Mutating a minibinder against phage baseplate assembly protein V

The target was phage baseplate assembly protein V from Veillonella, possibly a single domain of it.

Target sequence: MATINQIVVKGYIDAIDPTTHTARAVIPDKDNKVTGPLQILEKNTLNNKHQHSYAIGEQVLIIFDPNSKNLNEGWIIGAMYSGADTPPVADENVETAVFSDGTSVSMNTSSGTLSINSPGTVNIKAGTINIEGAGDVVVNGISLVNHTHGGVVPGGGSTGKPQ

Starting binder: SFSEDLRELVKEVVEKAGNEKVLKKLEKARKKFIEDGGSEEDFKRGLRIFIRIKQDQGDDDWDNLDPLFKIADNIRKAN

Predicted complex (target, then binder):
């Protein structure tokens, strides 16, 4: 006989199976037992697709299927911050995704700033890329709008690099 | 001795416990876990989860390793 406190529980990720998009968790309130594979909930899967995973030891909310045999099937709803694991930004005007390598995509709605930061590489590929604005595009201190070239001689020669 | 990753987890527990005897308890727990057929990886996972649970619950009894063995054993049996 299942009660609400047996179905909705907090757990800590023990193992992840990316081939089935499931994870197992340790449940402190169930004598630290390890679950069977639990489905990782996503916002969309059929046409638009979302995909994420968890880290070992991550605190998650679990709902078991009350119709499953011995409550051995269920869903991971999401993860929760805690004192040991705090949000990256304490600002209600910032919506952000921060990845373990330090990559972030953030929107600050009070300043109107979209930020994309990567210690690695950012790839942008499309049939067409339009960059339009009243301002400038600056690459390593070199202005697209205002750069200059040295070494200019009329004829077949090449200029210097942008400055 | 412990691997580098396991050493960092062990160091954290020993520091939180404030009791050097916990180091010997952890070594004994690891040895018994291995003797019982467990893997070093499963023990490390158990220790990481034990630490996370203690921190989230605000449980100061870091000298009590009974939950660690239970977690690690349940991980082993589930694999």
């Amino acid at each position: 006989m299942a009660t609400i406190n047996q179905i909705v529980v907090k757990g800590y990720i023990d193992a992840i199976d990316p081939t089935t998009h499931t994870a197992r968790a340790v449940i402190p309130d169930k004598d630290n037992k390890v679950t069977g594979p639990l489905q990782i909930l996503e916002k969309n899967t059929l046409n638009n697709k979302h995909q994420h995973s968890y880290a070992i030891g991550e605190q998650v909310l679990i709902i078991f299927d009350p119709n499953s045999k011995n409550l051995n099937e269920g869903w991971i709803i999401g993860a929760m911050y805690s004192g040991a694991d705090t949000p990256p930004v304490a600002d209600e005007n910032v919506e952000t995704a921060v990845f373990s390598d330090g990559t972030s995509v953030s929107m600050n709605t009070s300043s109107g700033t979209l930020s994309i930061n990567s210690p690695g590489t950012v790839n942008i590929k499309a049939g067409t890329i339009n960059i339009e604005g009243a301002g400038d595009v600056v690459v390593n201190g070199i202005s697209l709008v205002n750069h200059t070239h040295g070494g200019v001689v009329p004829g077949g020669g090449s200029t210097g690099k942008p400055q | 001795s412990f691997s580098e990753d396991l050493r960092e987890l062990v160091k954290e527990v020993v520091e939180k416990a404030g009791n050097e005897k916990v180091l010997k308890k952890l070594e004994k727990a690891r040895k018994k876990f291995i003797e019982d057929g467990g893997s070093e990886e499963d023990f490390k996972r158990g220790l990481r989860i034990f630490i996370r649970i203690k921190q989230d619950q605000g449980d100061d009894d870091w000298d009590n390793l009974d939950p660690l063995f239970k977690i690690a054993d349940n991980i082993r049996k589930a694999n």

All structures and outcomes here were computed predictions, not experimental measurements.

Round 1 tried I71L in helix 4 of the binder, where I71 lay against the target's V26 and N32. As a variant of the starting template, I71L was predicted to be an equally effective binder. Leucine kept both contacts, suggesting that either isomer could cover this patch. The template stayed unchanged.

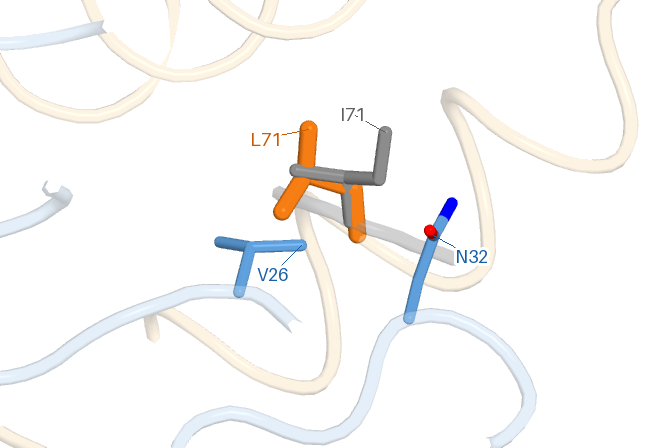
I71L beside target V26 and N32, with the old side chain gray, the new one orange and target residues blue. Each close-up shows one of several predicted models, with close polar atoms joined by dashes; the description keeps to bonds found in a majority of the models.

Round 2 combined R52T/I53T in helix 3 with K70M in helix 4. R52 rested on target Y12, hydrogen-bonded to the G57 backbone and formed a salt bridge with D85. I53 touched target Y12 and P28, and K70 paired with D31. The mutations probably left the binder holding less tightly, according to the model. T52 kept the backbone bond but lost Y12 and D85, T53 lost P28, and M70 touched D31 without a charge to offer. Any of these losses could have contributed.

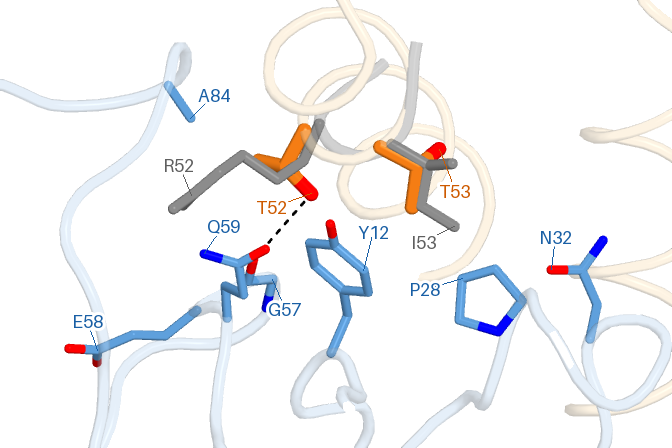
R52T and I53T with target Y12, P28, G57 and A84.

Round 3 tried I75Y in helix 4, where I75 leaned on target D14. On this prediction, binding would be much weaker. The tyrosine gained a hydrogen bond to D14 and reached V34, but binder A78 lost target V34 and binder Q55 lost target A84. The large ring may have pushed the binder out of position, at a cost the new bond could not repay.

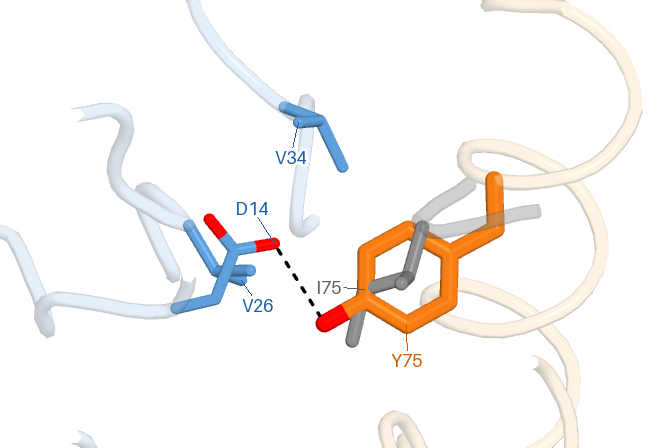
I75Y with target D14, V26 and V34.

Round 4 combined R45Q/R48Y/A78V. In helix 3, R45 grazed target D14 and I56, and R48 lay against I56. In helix 4, A78 touched target V34 and hydrogen-bonded through its backbone to R24. The variant was predicted to bind far less readily. It could not be placed reliably on the target, so there were no contacts from which to assign a cause.

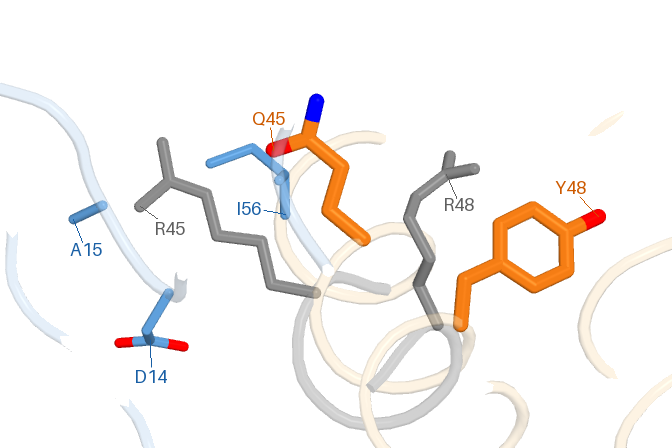
R45Q and R48Y near target D14, A15 and I56.

Round 5 tried K70R, replacing the lysine paired with target D31. The variant was modelled as binding about as well as the template. Arginine preserved the salt bridge, so either positive side chain seemed to suit this aspartate. The template kept its lysine.

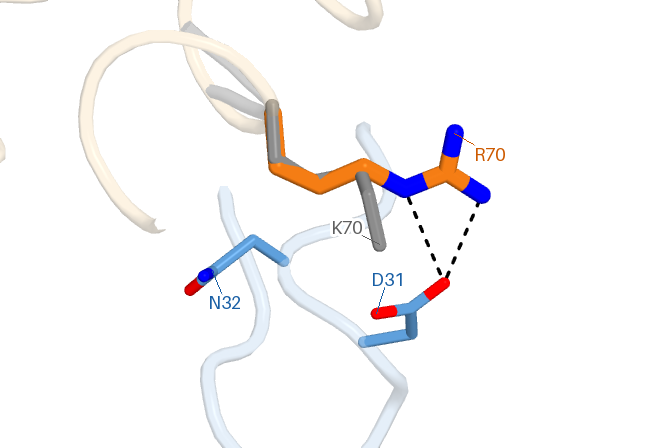
K70R beside target D31 and N32.

Round 6 combined R52I/I53V/D56E in helix 3. All three original residues touched target Y12. R52 also bonded to G57 and D85, I53 reached P28, and D56 hydrogen-bonded to Y12 and S82. The variant was expected to bind less tightly. V53 kept the isoleucine's contacts, but I52 and E56 lost their polar bonds while still lying against Y12. Covering the aromatic ring was apparently not enough without the bonds around it.

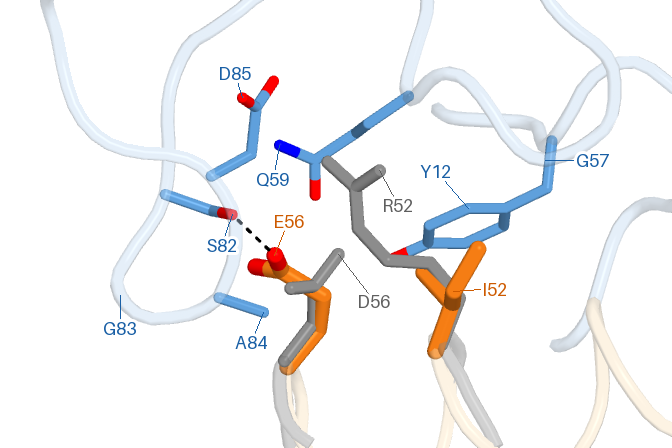
R52I and D56E with target Y12, G57, S82 and D85.

Round 7 combined I49A/Q57N/K70H. In helix 3, I49 sat against target D14 and V26, while Q57 only brushed P28. K70 supplied the salt bridge to target D31. Predicted binding was much weaker, and no trustworthy arrangement of the complex emerged. Shrinking a hydrophobic contact and giving up a dependable positive charge were both plausible causes, but they could not be separated.

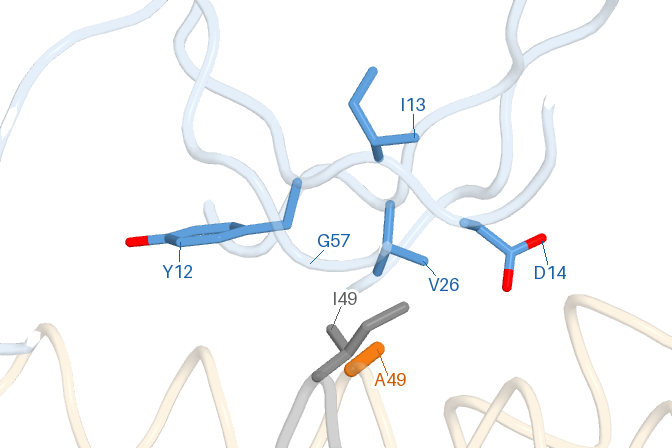
I49A near target Y12, D14 and V26.

Round 8 tried I75L, again replacing the isoleucine against target D14. The model had this variant binding less readily. Leucine kept D14 and added V34, so the contacts did not explain the decline. Together with the tyrosine result, it suggested a site sensitive to shape, with a preference for isoleucine's branching close to the backbone.

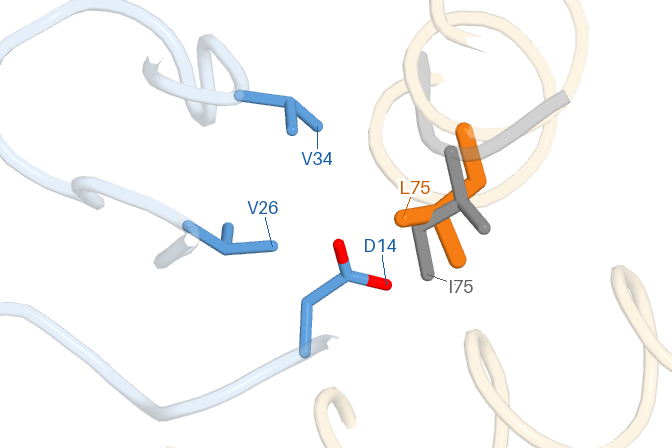
I75L with target D14, V26 and V34.

Round 9 tried A78L, at the alanine that touched target V34 and bonded to R24. This made a weaker predicted binder than the template. Leucine still met V34, but the backbone hydrogen bond to R24 disappeared. A larger side chain probably held the end of helix 4 too far from the target.

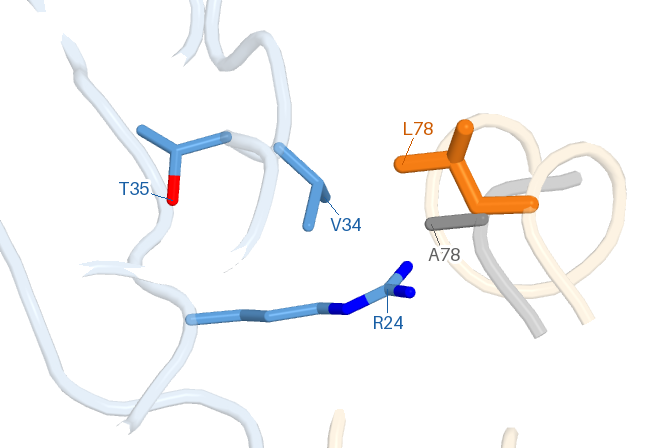
A78L with target R24, V34 and T35.

Round 10 combined I49A/D56K/P67D. I49 touched target D14 and V26, D56 bonded to Y12 and S82, and P67, in helix 4, skimmed N32. The mutations were expected to loosen binding. D67 gained a hydrogen bond to N32, but A49 hardly reached V26, and K56 lay along Y12, Q59 and S82 without hydrogen-bonding. Binder R52 also lost its bond to the target's G57 backbone. The losses along helix 3 seemed to outweigh the gain.

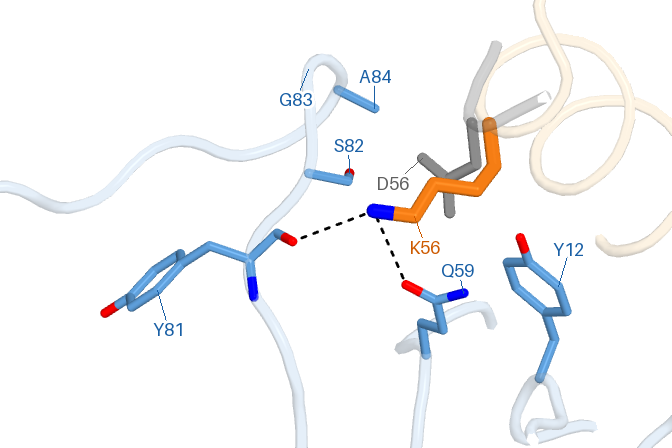
D56K with target Y12, Q59 and S82.

Round 11 combined R45K/R52A/I75M. R45 was at the fringe of target D14 and I56, R52 engaged Y12, G57 and D85, and I75 touched D14. On this prediction, binding would be weaker. K45 settled against I56 and M75 kept D14, but A52 retained only Y12. The arginine's lost bonds were a likely cause, though position 75 had already proved sensitive by itself.

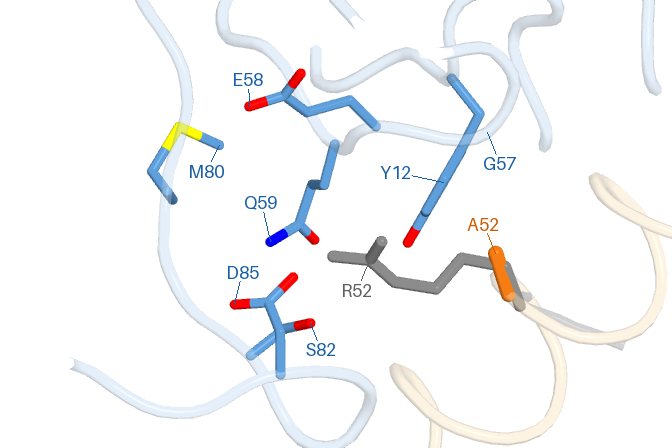
R52A with target Y12, G57 and D85.

Round 12 tried I49V, shortening the side chain that met target D14 and V26. The binder was now predicted to bind more readily. Valine kept both contacts, so they offered no clear explanation. It may have fitted the space more comfortably while still spanning a gap that alanine could barely cross. I49V became the template.

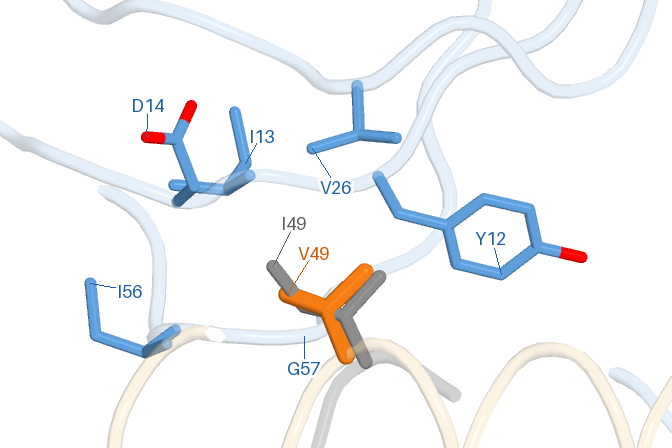
I49V with target Y12, D14 and V26.

Round 13 added D56E/I71L/A78S to that template. D56 bonded to target Y12 and S82, I71 covered V26 and N32, and A78 met V34 and R24. The variant was modelled as a far weaker binder. E56 bonded to S82 but no longer to Y12, S78 lost the backbone bond to R24, and binder V49 slipped off target D14. L71 kept its contacts and had been neutral alone, so suspicion fell on the other two mutations. Even serine might have been too large or too polar at 78.

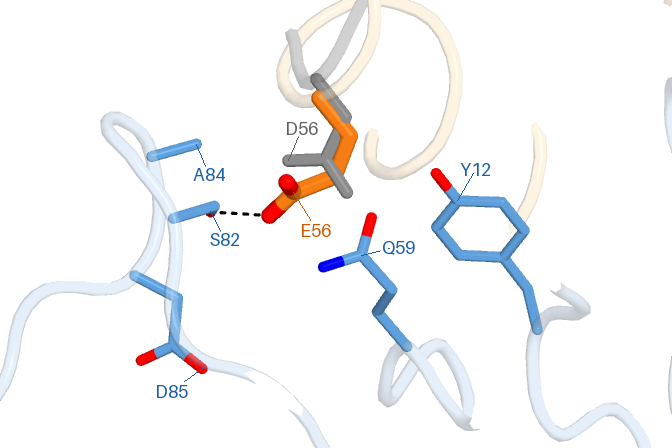
D56E with target Y12, Q59 and S82.

Round 14 combined N19D/R48I/Q57K. N19 sat in a binder loop with no lasting target contact, R48 lay against target I56, and Q57 brushed P28. The variant was expected to bind about as tightly as the template. D19 stayed clear of the interface, I48 kept I56, and K57 remained marginal. The I56 contact apparently needed only a nonpolar surface, which both arginine's stem and isoleucine could supply. The set was not carried forward.

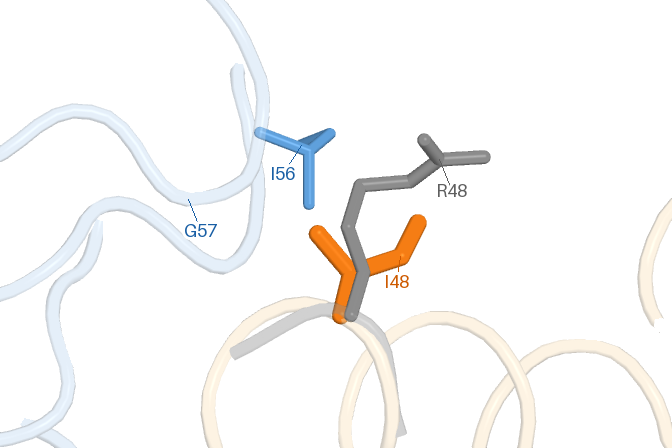
R48I beside target I56 and G57.

Round 15 tried Q57K alone, at the edge of target P28. On this prediction, binding would be no different. Lysine made the same glancing contact as glutamine, suggesting that this position contributed little. The template remained I49V.

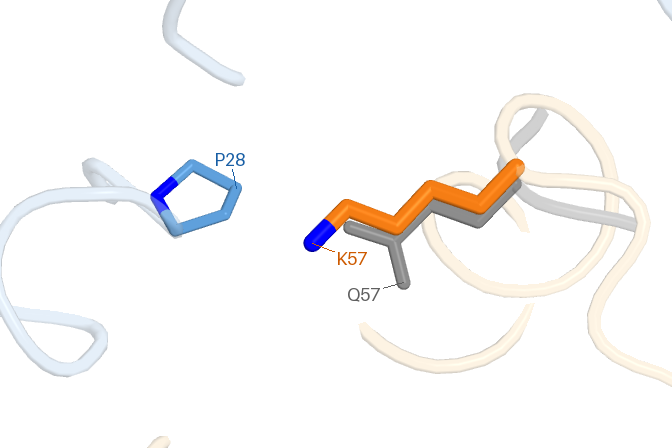
Q57K near target P28.

Round 16 combined R48I/P67Q/L68F. R48 touched target I56, P67 skimmed N32, and L68, also in helix 4, had no persistent target contact. The binder was predicted to bind more readily. I48 kept I56, and Q67 lay against N32 and hydrogen-bonded to it. Binder N74 gained a bond to the target's D31 backbone, and binder I75 reached target V26. F68 stayed off the target, though it could have altered packing within the binder. R48I had been part of a neutral set, hinting that the gain came from a better-seated helix 4, but no mutation was isolated. All three were kept.

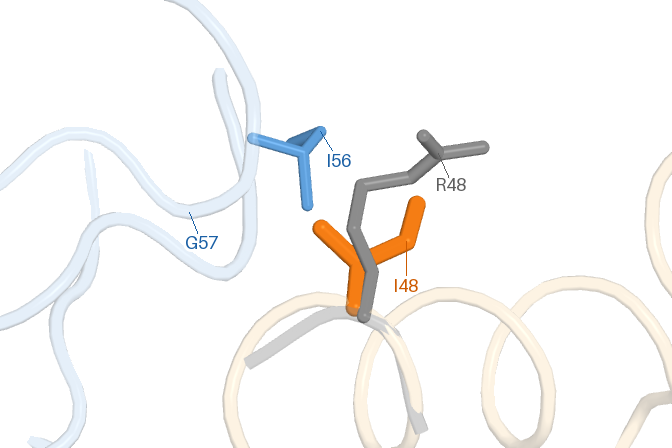
R48I with target I56 and G57.

The best design was therefore R48I/I49V/P67Q/L68F, predicted to bind far better than the starting design, with a confidently modelled interface.

Final binder: SFSEDLRELVKEVVEKAGNEKVLKKLEKARKKFIEDGGSEEDFKRGLIVFIRIKQDQGDDDWDNLDQFFKIADNIRKAN

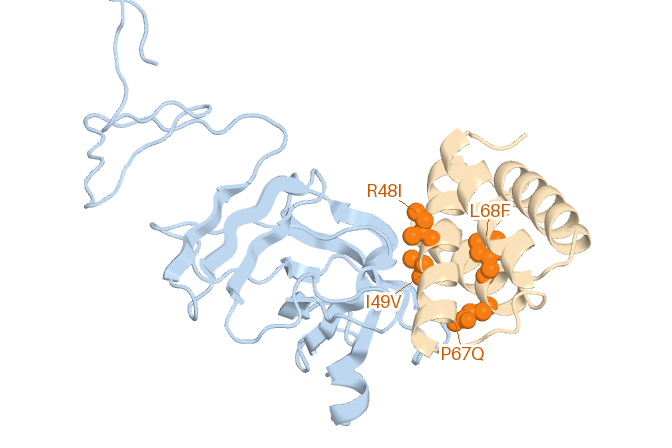
The final complex, with the target pale blue, the binder pale orange and the side chains that differ from the start as orange spheres.

The predictions favored a binder that laid helices 3 and 4 across the target's strands and neighboring loops. On helix 3, they favored surrounding target Y12 with R52, which also bonded to G57 and D85, a branched hydrophobic residue at 53, and D56, which bonded to Y12 and S82. Every variant replacing R52 or D56 fared worse, though always with other mutations present. Valine was preferred at 49, against target D14 and V26. Arginine or isoleucine served at 48, against target I56, and position 57 accepted glutamine or lysine.

On helix 4, the predictions favored lysine or arginine at 70 for target D31, and isoleucine or leucine at 71 over V26 and N32. N74 bonded to the target backbone at D31 and N32, and Q67, introduced alongside F68, added a bond to N32. Isoleucine was preferred at 75, and alanine at 78, where the binder's backbone approached target R24. The changes to avoid were added bulk at 75 or 78 and, on the less direct evidence of combined mutations, alanine at 49 and loss of the polar bonds around target Y12 or the salt bridge to D31.